# Designing a minibinder against a BON domain-containing protein

The target is a BON domain-containing protein from Pirellulaceae.

Target sequence: MLHLPGEPAVAEKPMVVQKPVNDSVNNEIDQLRRDILCKFEASSYRQLRGIDVTVGDIGAVELRGEMESYYLRQMAYQTAIETPGVDKVTDRITVRSC

Starting minibinder: NPFFYFPIHNPDFGYLLYLLSQYALKNPKVSLKKLIKIAKKKYPEFSEEELREVIKQFFKGDPKLKKIFEKIEKNN

Co-folded model of the target and the binder:
Amino acid sequence: MLHLPGEPAVAEKPMVVQKPVNDSVNNEIDQLRRDILCKFEASSYRQLRGIDVTVGDIGAVELRGEMESYYLRQMAYQTAIETPGVDKVTDRITVRSC
Amino acid sequence: NPFFYFPIHNPDFGYLLYLLSQYALKNPKVSLKKLIKIAKKKYPEFSEEELREVIKQFFKGDPKLKKIFEKIEKNN
Repeated sequence: MLHLPGEPAVAEKPMVVQKPVNDSVNNEIDQLRRDILCKFEASSYRQLRGIDVTVGDIGAVELRGEMESYYLRQMAYQTAIETPGVDKVTDRITVRSC
Repeated sequence: NPFFYFPIHNPDFGYLLYLLSQYALKNPKVSLKKLIKIAKKKYPEFSEEELREVIKQFFKGDPKLKKIFEKIEKNN
């Protein structure tokens, strides 16, 4: 008598999972973020690998981190803005200059 | 040093510095004076001394550019 109607209502087909309608936008954002990170990883400038990348709608990209030089900050900006799908880059990288 | 920091964080100014660095790598006989004149034409609000220091700090951020800066500083 303890058969709970709600518990086994999970009789639906567990092997089929439908994605929410907005998953394609999130996939594009995730892919663009990965594309930028891949370019940073491939860079000869090892410090670019420590940059935090946030991607929003419509190709908006934000970069955060700390670089040892303004040259490295500029290289990060150029790498991001040249990535296909990027519309604008907000550079929030700080530079430790002596 | 705010003026030192401010020009380099402008993306358009940073792109000019990047282009100047690539030019110097390809043309090691260029003079620093010429690079300063190019920057001054685009950004006349900065003094030549300010532009020299900004270029110097930019080039010091990479070992190859640091070496090229020492050379172009001596070129006429």

Every structure and outcome here is a computed prediction, and none comes from measurement.

1. K64E ranks better than the starting design and becomes the baseline. The starting binder has no reliable predicted placement on the target, but with glutamate replacing lysine in its fifth helix, it finds one. Glu64 makes no consistent contact at this stage, so contacts do not explain the gain. The switch from positive to negative charge may suit the surroundings better.

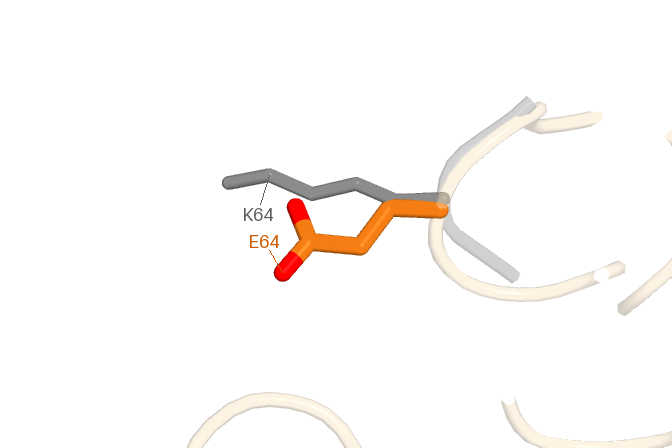
K64E, with the old side chain in gray and the new one in orange; target residues, blue in these close-ups, are too distant to appear here. Dashes in these pictures mark polar contacts in a single prediction; the description keeps to bonds found in a majority of the models.

2. F4L/F58K ranks far worse and is dropped. In the baseline, binder Phe4 in helix 1 rests against target Tyr70, while binder Phe58 in helix 4 meets target Tyr70, Tyr71 and Gln74. With both rings gone, the binder has no clear placement. A charged lysine seems a poor substitute in this aromatic cluster, though either mutation could contribute.

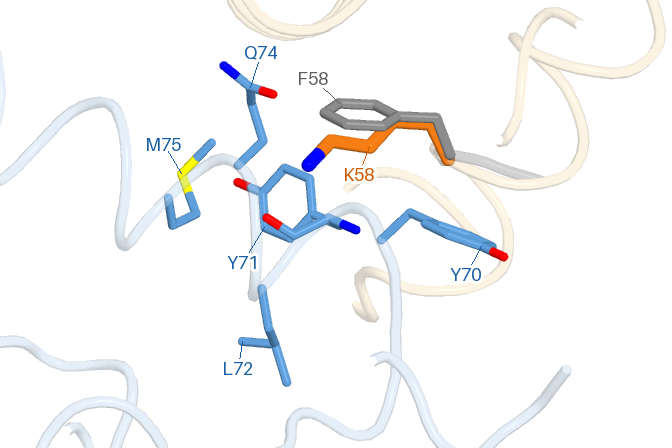
F58K, overlaid on the baseline pose, with target Tyr70, Tyr71, Gln74 and Met75.

3. Y5H/Y18R gives a much poorer predicted binder, so the baseline stays. Binder Tyr5 in helix 1 has no regular partner, but binder Tyr18 in helix 2 lies against target Met75 and Gln78. The variant cannot be placed reliably. Trading the Tyr18 ring for a flexible, charged arginine is the likelier cause, although the two mutations are not separated.

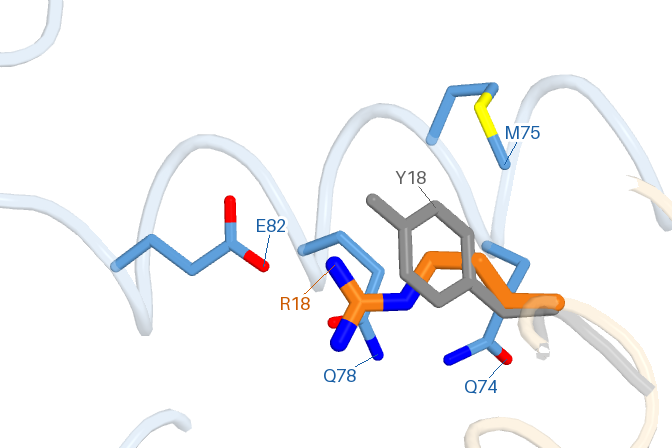
Y18R, overlaid on the baseline pose, with target Gln74, Met75, Gln78 and Glu82.

4. With D62T, the design ranks worse, and aspartate is retained. Asp62 sits in the binder loop leading into helix 5 and contacts target Tyr71. Threonine removes the negative charge and adds a branch next to the backbone, and the binding mode becomes uncertain. The loop may need the charge, the shape of aspartate, or both.

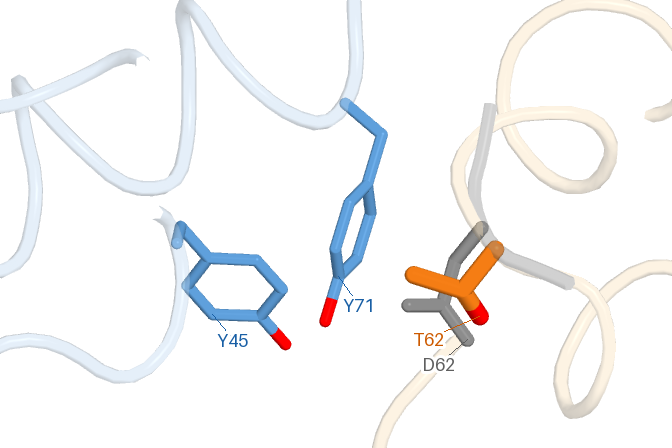
D62T beside target Tyr45 and Tyr71.

5. F4Y/D62E ranks about level with the baseline and is not adopted. Binder Glu62 touches target Tyr71 as aspartate does, which fits the idea that this loop prefers an acidic residue. Binder Tyr4 does not maintain the contact that phenylalanine makes with target Tyr70. That contact may be dispensable, unless the two mutations offset each other.

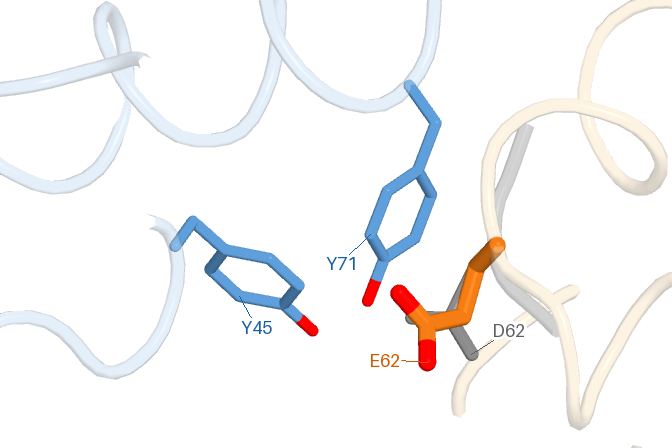
D62E with target Tyr45 and Tyr71.

6. G14Q makes a poorer predicted binder and is set aside. Gly14, in binder helix 2, only grazes target Gln74. Glutamine could in principle reach across and form a hydrogen bond, but the variant has no well-defined position on the target. A long polar side chain may be hard to accommodate here without a suitably placed partner.

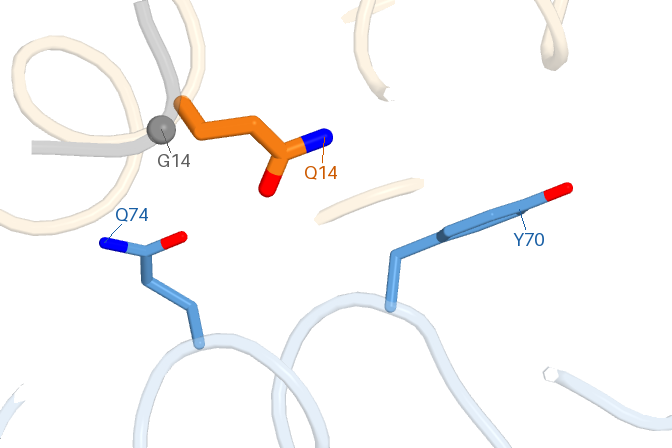
G14Q near target Tyr70 and Gln74.

7. The pair Y15Q/L65F ranks far worse, and neither mutation is kept. Binder Tyr15 in helix 2 leans on target Gln78, and binder Leu65 in helix 5 sits against target Tyr71. The variant removes a ring at one site, adds a bulky one at the other, and no longer settles on the target. Lost packing and crowding are both plausible causes.

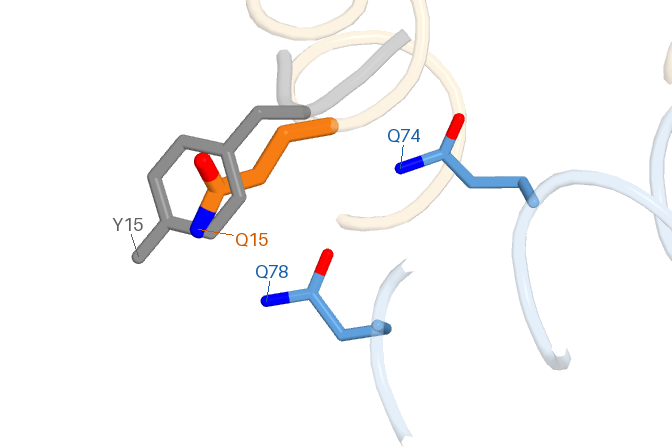
Y15Q facing target Gln74 and Gln78.

8. G14L/S21A ranks far better, and both helix 2 mutations enter the baseline. Where Gly14 only brushes target Gln74, binder Leu14 lightly reaches target Tyr70, Arg73 and Gln74. Binder Ala21 nestles against target Tyr71, which serine hardly touches. The binder also shifts: its Tyr18 gains contact with target Tyr71 and Gln74, its Gln22 forms a hydrogen bond to target Tyr71, and its Phe58 leaves target Gln74. Leucine and alanine are more hydrophobic and more helix-favoring than glycine and serine, so they may both steady helix 2 and suit the target's rings. The credit belongs to the pair.

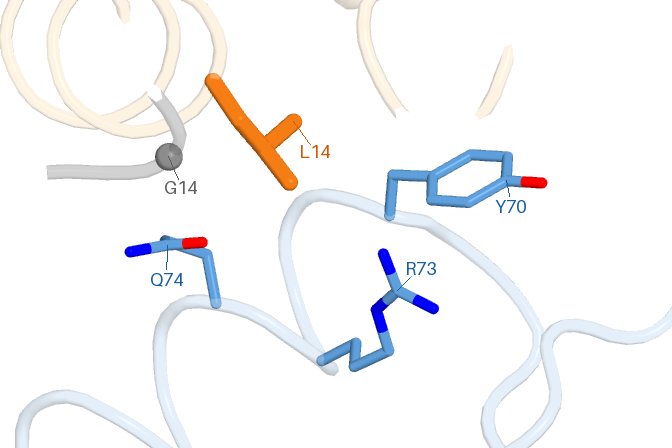
G14L with target Tyr70, Arg73 and Gln74.

9. Y15F/L25H is a far poorer predicted binder and is discarded. Both sites lie in binder helix 2, with Tyr15 against target Gln78 and Leu25 against target Tyr71. After the mutations, no dependable binding mode emerges. The more polar histidine may be a poor replacement for leucine beside a ring, but the missing hydroxyl at position 15 could matter too.

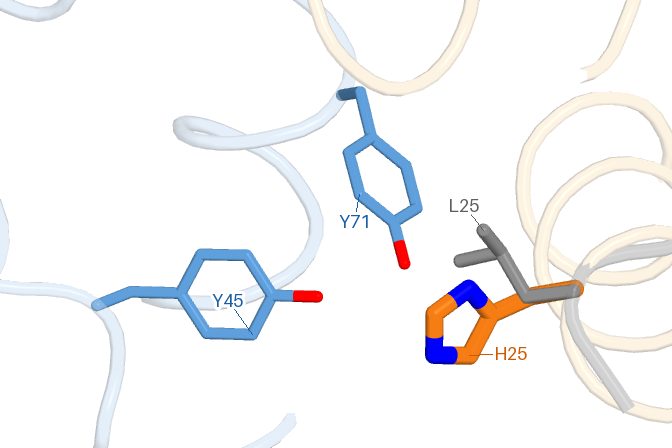
L25H, superimposed on the baseline pose, with target Tyr45 and Tyr71.

10. On its own, Y15N ranks far worse, so tyrosine stays. Binder Asn15 forms a hydrogen bond to target Gln78, replacing the packing that Tyr15 provides there. The broad ring is apparently worth more than the new bond, perhaps because polar groups must give up hydrogen bonds to water before they can pair with each other.

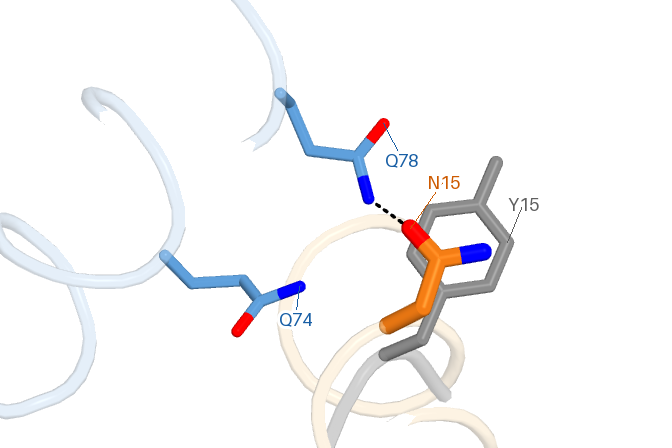
Y15N opposite target Gln74 and Gln78.

11. E48D/K60I leaves the ranking essentially unchanged, and the baseline stands. Both positions are in binder helix 4, and neither engages the target consistently before or after. That probably explains why shortening one acidic side chain and swapping a lysine for a hydrophobic residue has so little net effect.

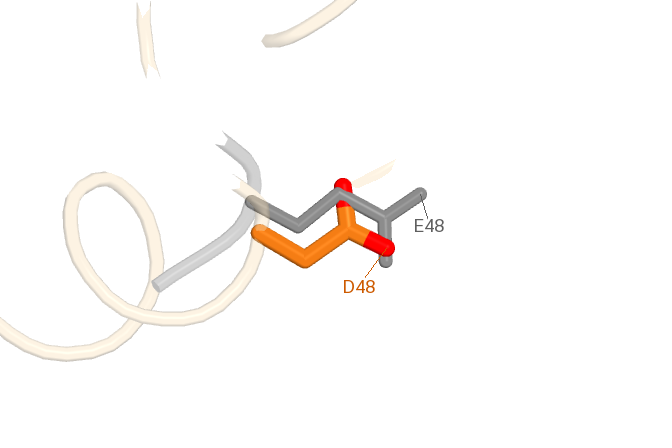
E48D, with no target residue near enough to show.

12. I8L/L14W ranks about the same as the baseline and is not carried forward. Binder position 8, in helix 1, trades its contact with target Tyr70 for one with target Leu4. Meanwhile, binder Trp14 lies against target Tyr70 in place of leucine's light contacts, and the binder moves on the target. The interface seems able to absorb a large hydrophobic residue at position 14 by rearranging, at least alongside I8L.

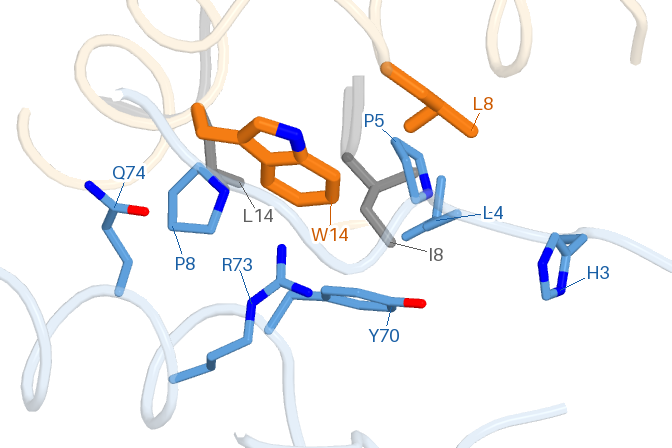
L14W and I8L, with the old binder overlaid on the new pose, among target residues including Leu4, Tyr70, Arg73 and Gln74.

13. L65V yields a much poorer predicted binder, and leucine remains. Binder Val65 still touches target Tyr71, but nearby binder Asp62 loses both its hydrogen bond and its packing with target Ser69. Valine is shorter, branches closer to the backbone and is less comfortable in a helix, so it may alter how helix 5 and the preceding loop sit. A mutation can keep its own contact while costing a neighbor's.

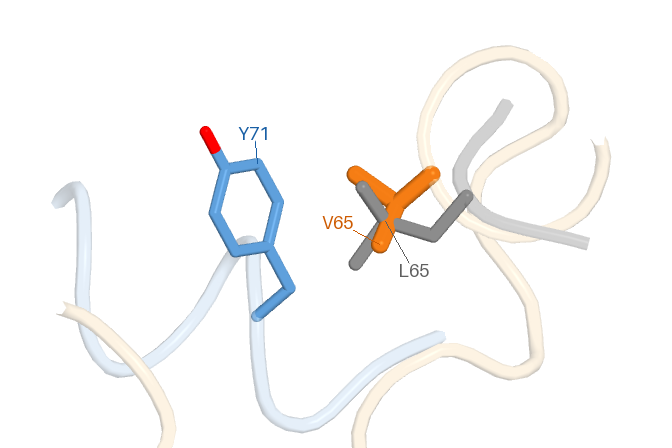
L65V next to target Tyr71.

14. Y18Q/D62H ranks far worse and goes no further. By now binder Tyr18 spans target Tyr71, Gln74, Met75 and Gln78, while binder Asp62 hydrogen-bonds to target Ser69 and lies against both it and Tyr71. The variant has no reliable placement. Losing a broad ring and an acidic loop residue together probably undermines two anchors, though their shares are unknown.

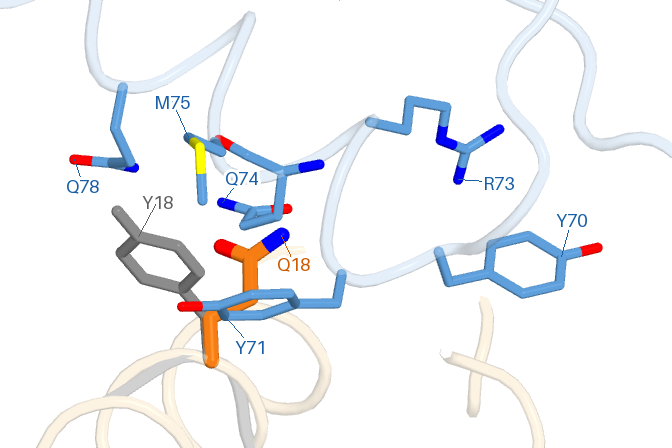
Y18Q, overlaid on the baseline pose, with target residues including Tyr71, Gln74, Met75 and Gln78.

15. P7A/E48D is a better predicted binder and becomes the baseline. Neither binder position has a lasting target contact before or after, but binder Phe4 regains its contact with target Tyr70. Replacing proline, which lacks the backbone NH used in helical hydrogen bonds, may let helix 1 present Phe4 more favorably. E48D also appears in the neutral variant 11, which points toward P7A, but neither mutation is tested alone.

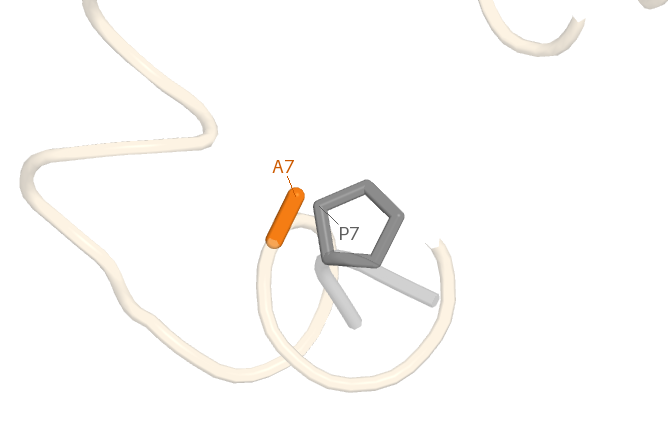
P7A, with no target residue within drawing range.

16. With I8T/Y18M, the design ranks far worse, and the baseline holds. Both binder positions keep their partners: Thr8 meets target Tyr70, and Met18 meets target Tyr71, Gln74, Met75 and Gln78. Elsewhere, however, hydrogen bonds disappear between binder Gln22 and target Tyr71, and between binder Glu64 and target Tyr45. The original side chains may hold the interface in a geometry that a smaller threonine and a flexible methionine fail to reproduce.

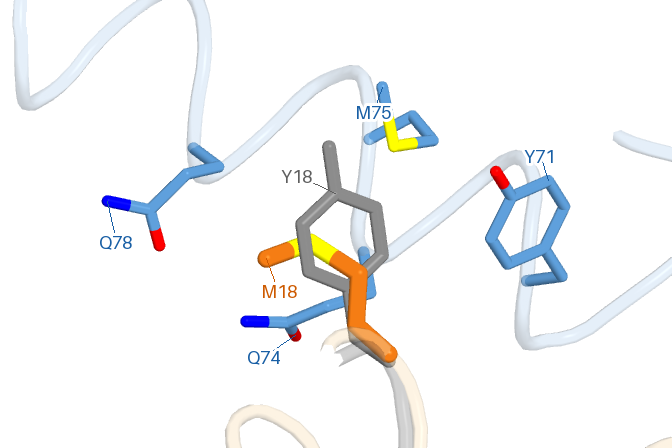
Y18M among target Tyr71, Gln74, Met75 and Gln78.

17. Q22Y is a far poorer predicted binder, so glutamine is kept. Gln22 in binder helix 2 hydrogen-bonds to target Tyr71, and with tyrosine in its place the binder's position becomes uncertain. The larger, stiffer side chain probably cannot make the same bond and may crowd a target ring that is already well surrounded.

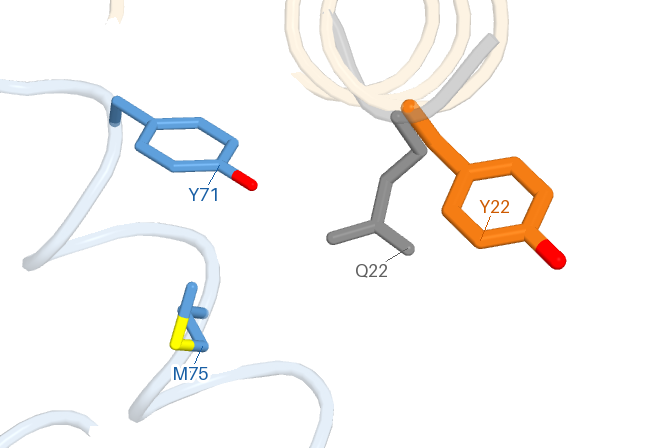
Q22Y, superimposed on the baseline pose, with target Tyr71 and Met75.

18. L14H/F58I ranks far worse and is rejected. In the baseline, binder Leu14 rests on target Gln74, and binder Phe58 contacts target Tyr70 and Tyr71. The variant finds no convincing binding mode. It echoes both the polar substitution at position 14 in variant 6 and the loss of the Phe58 ring in variant 2, so either mutation could be responsible.

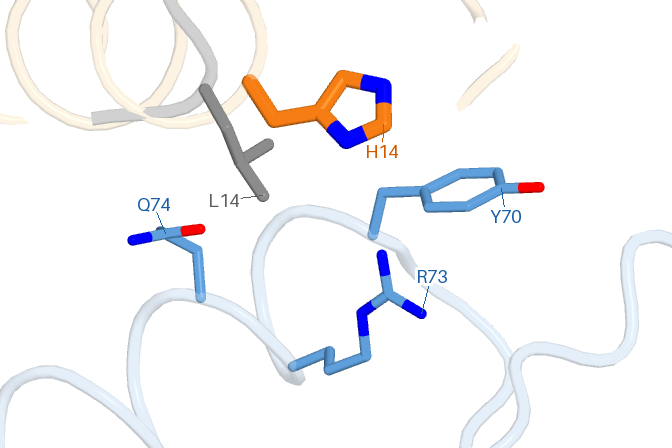
L14H near target Tyr70, Arg73 and Gln74.

The best design overall is variant 15, which carries P7A/G14L/S21A/E48D/K64E. It ranks far better than the start, and its interface is predicted with confidence.

Final sequence: NPFFYFAIHNPDFLYLLYLLAQYALKNPKVSLKKLIKIAKKKYPEFSDEELREVIKQFFKGDPELKKIFEKIEKNN

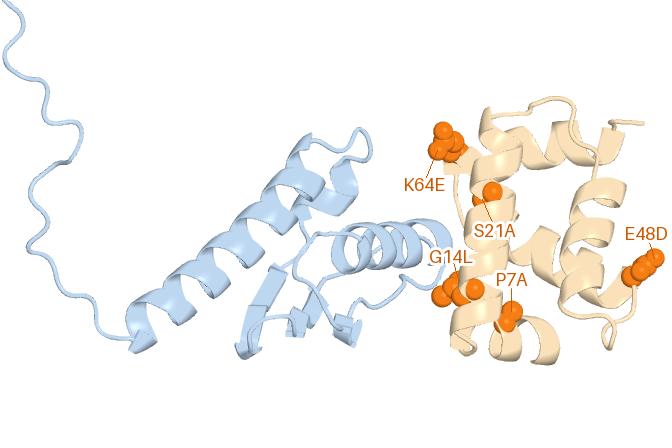
The final complex, with the target in pale blue, the binder in pale orange and side chains that differ from the start as orange spheres.

The predictions favor a binder that surrounds target Tyr70 and Tyr71 and follows their helix along Gln74, Met75 and Gln78. Aromatic binder residues cover much of this surface: Phe58 meets both target tyrosines, Tyr18 stretches along the target helix, and Tyr15 covers target Gln78. Nonpolar binder residues fill in around them, with Phe4 and Ile8 at target Tyr70, Leu14 at target Gln74, and Leu65 and the small Ala21 at target Tyr71.

The favored design also has well-placed hydrogen bonds, from binder Gln22 to target Tyr71, binder Asp62 to target Ser69, and binder Glu64 to target Tyr45. Between the two acidic residues, binder Pro63 rests on target Glu68. Glutamate appears tolerable at binder position 62, and positions 4, 8 and 14 allow some variation among hydrophobic or aromatic side chains.

The clearest things to avoid in the binder come from single mutations: a polar glutamine at 14, a small amide in place of the ring at 15, a bulky ring at 22, and the beta-branched threonine at 62 or valine at 65. Paired mutations also argue, less directly, against giving up Tyr18, Leu25 or Phe58.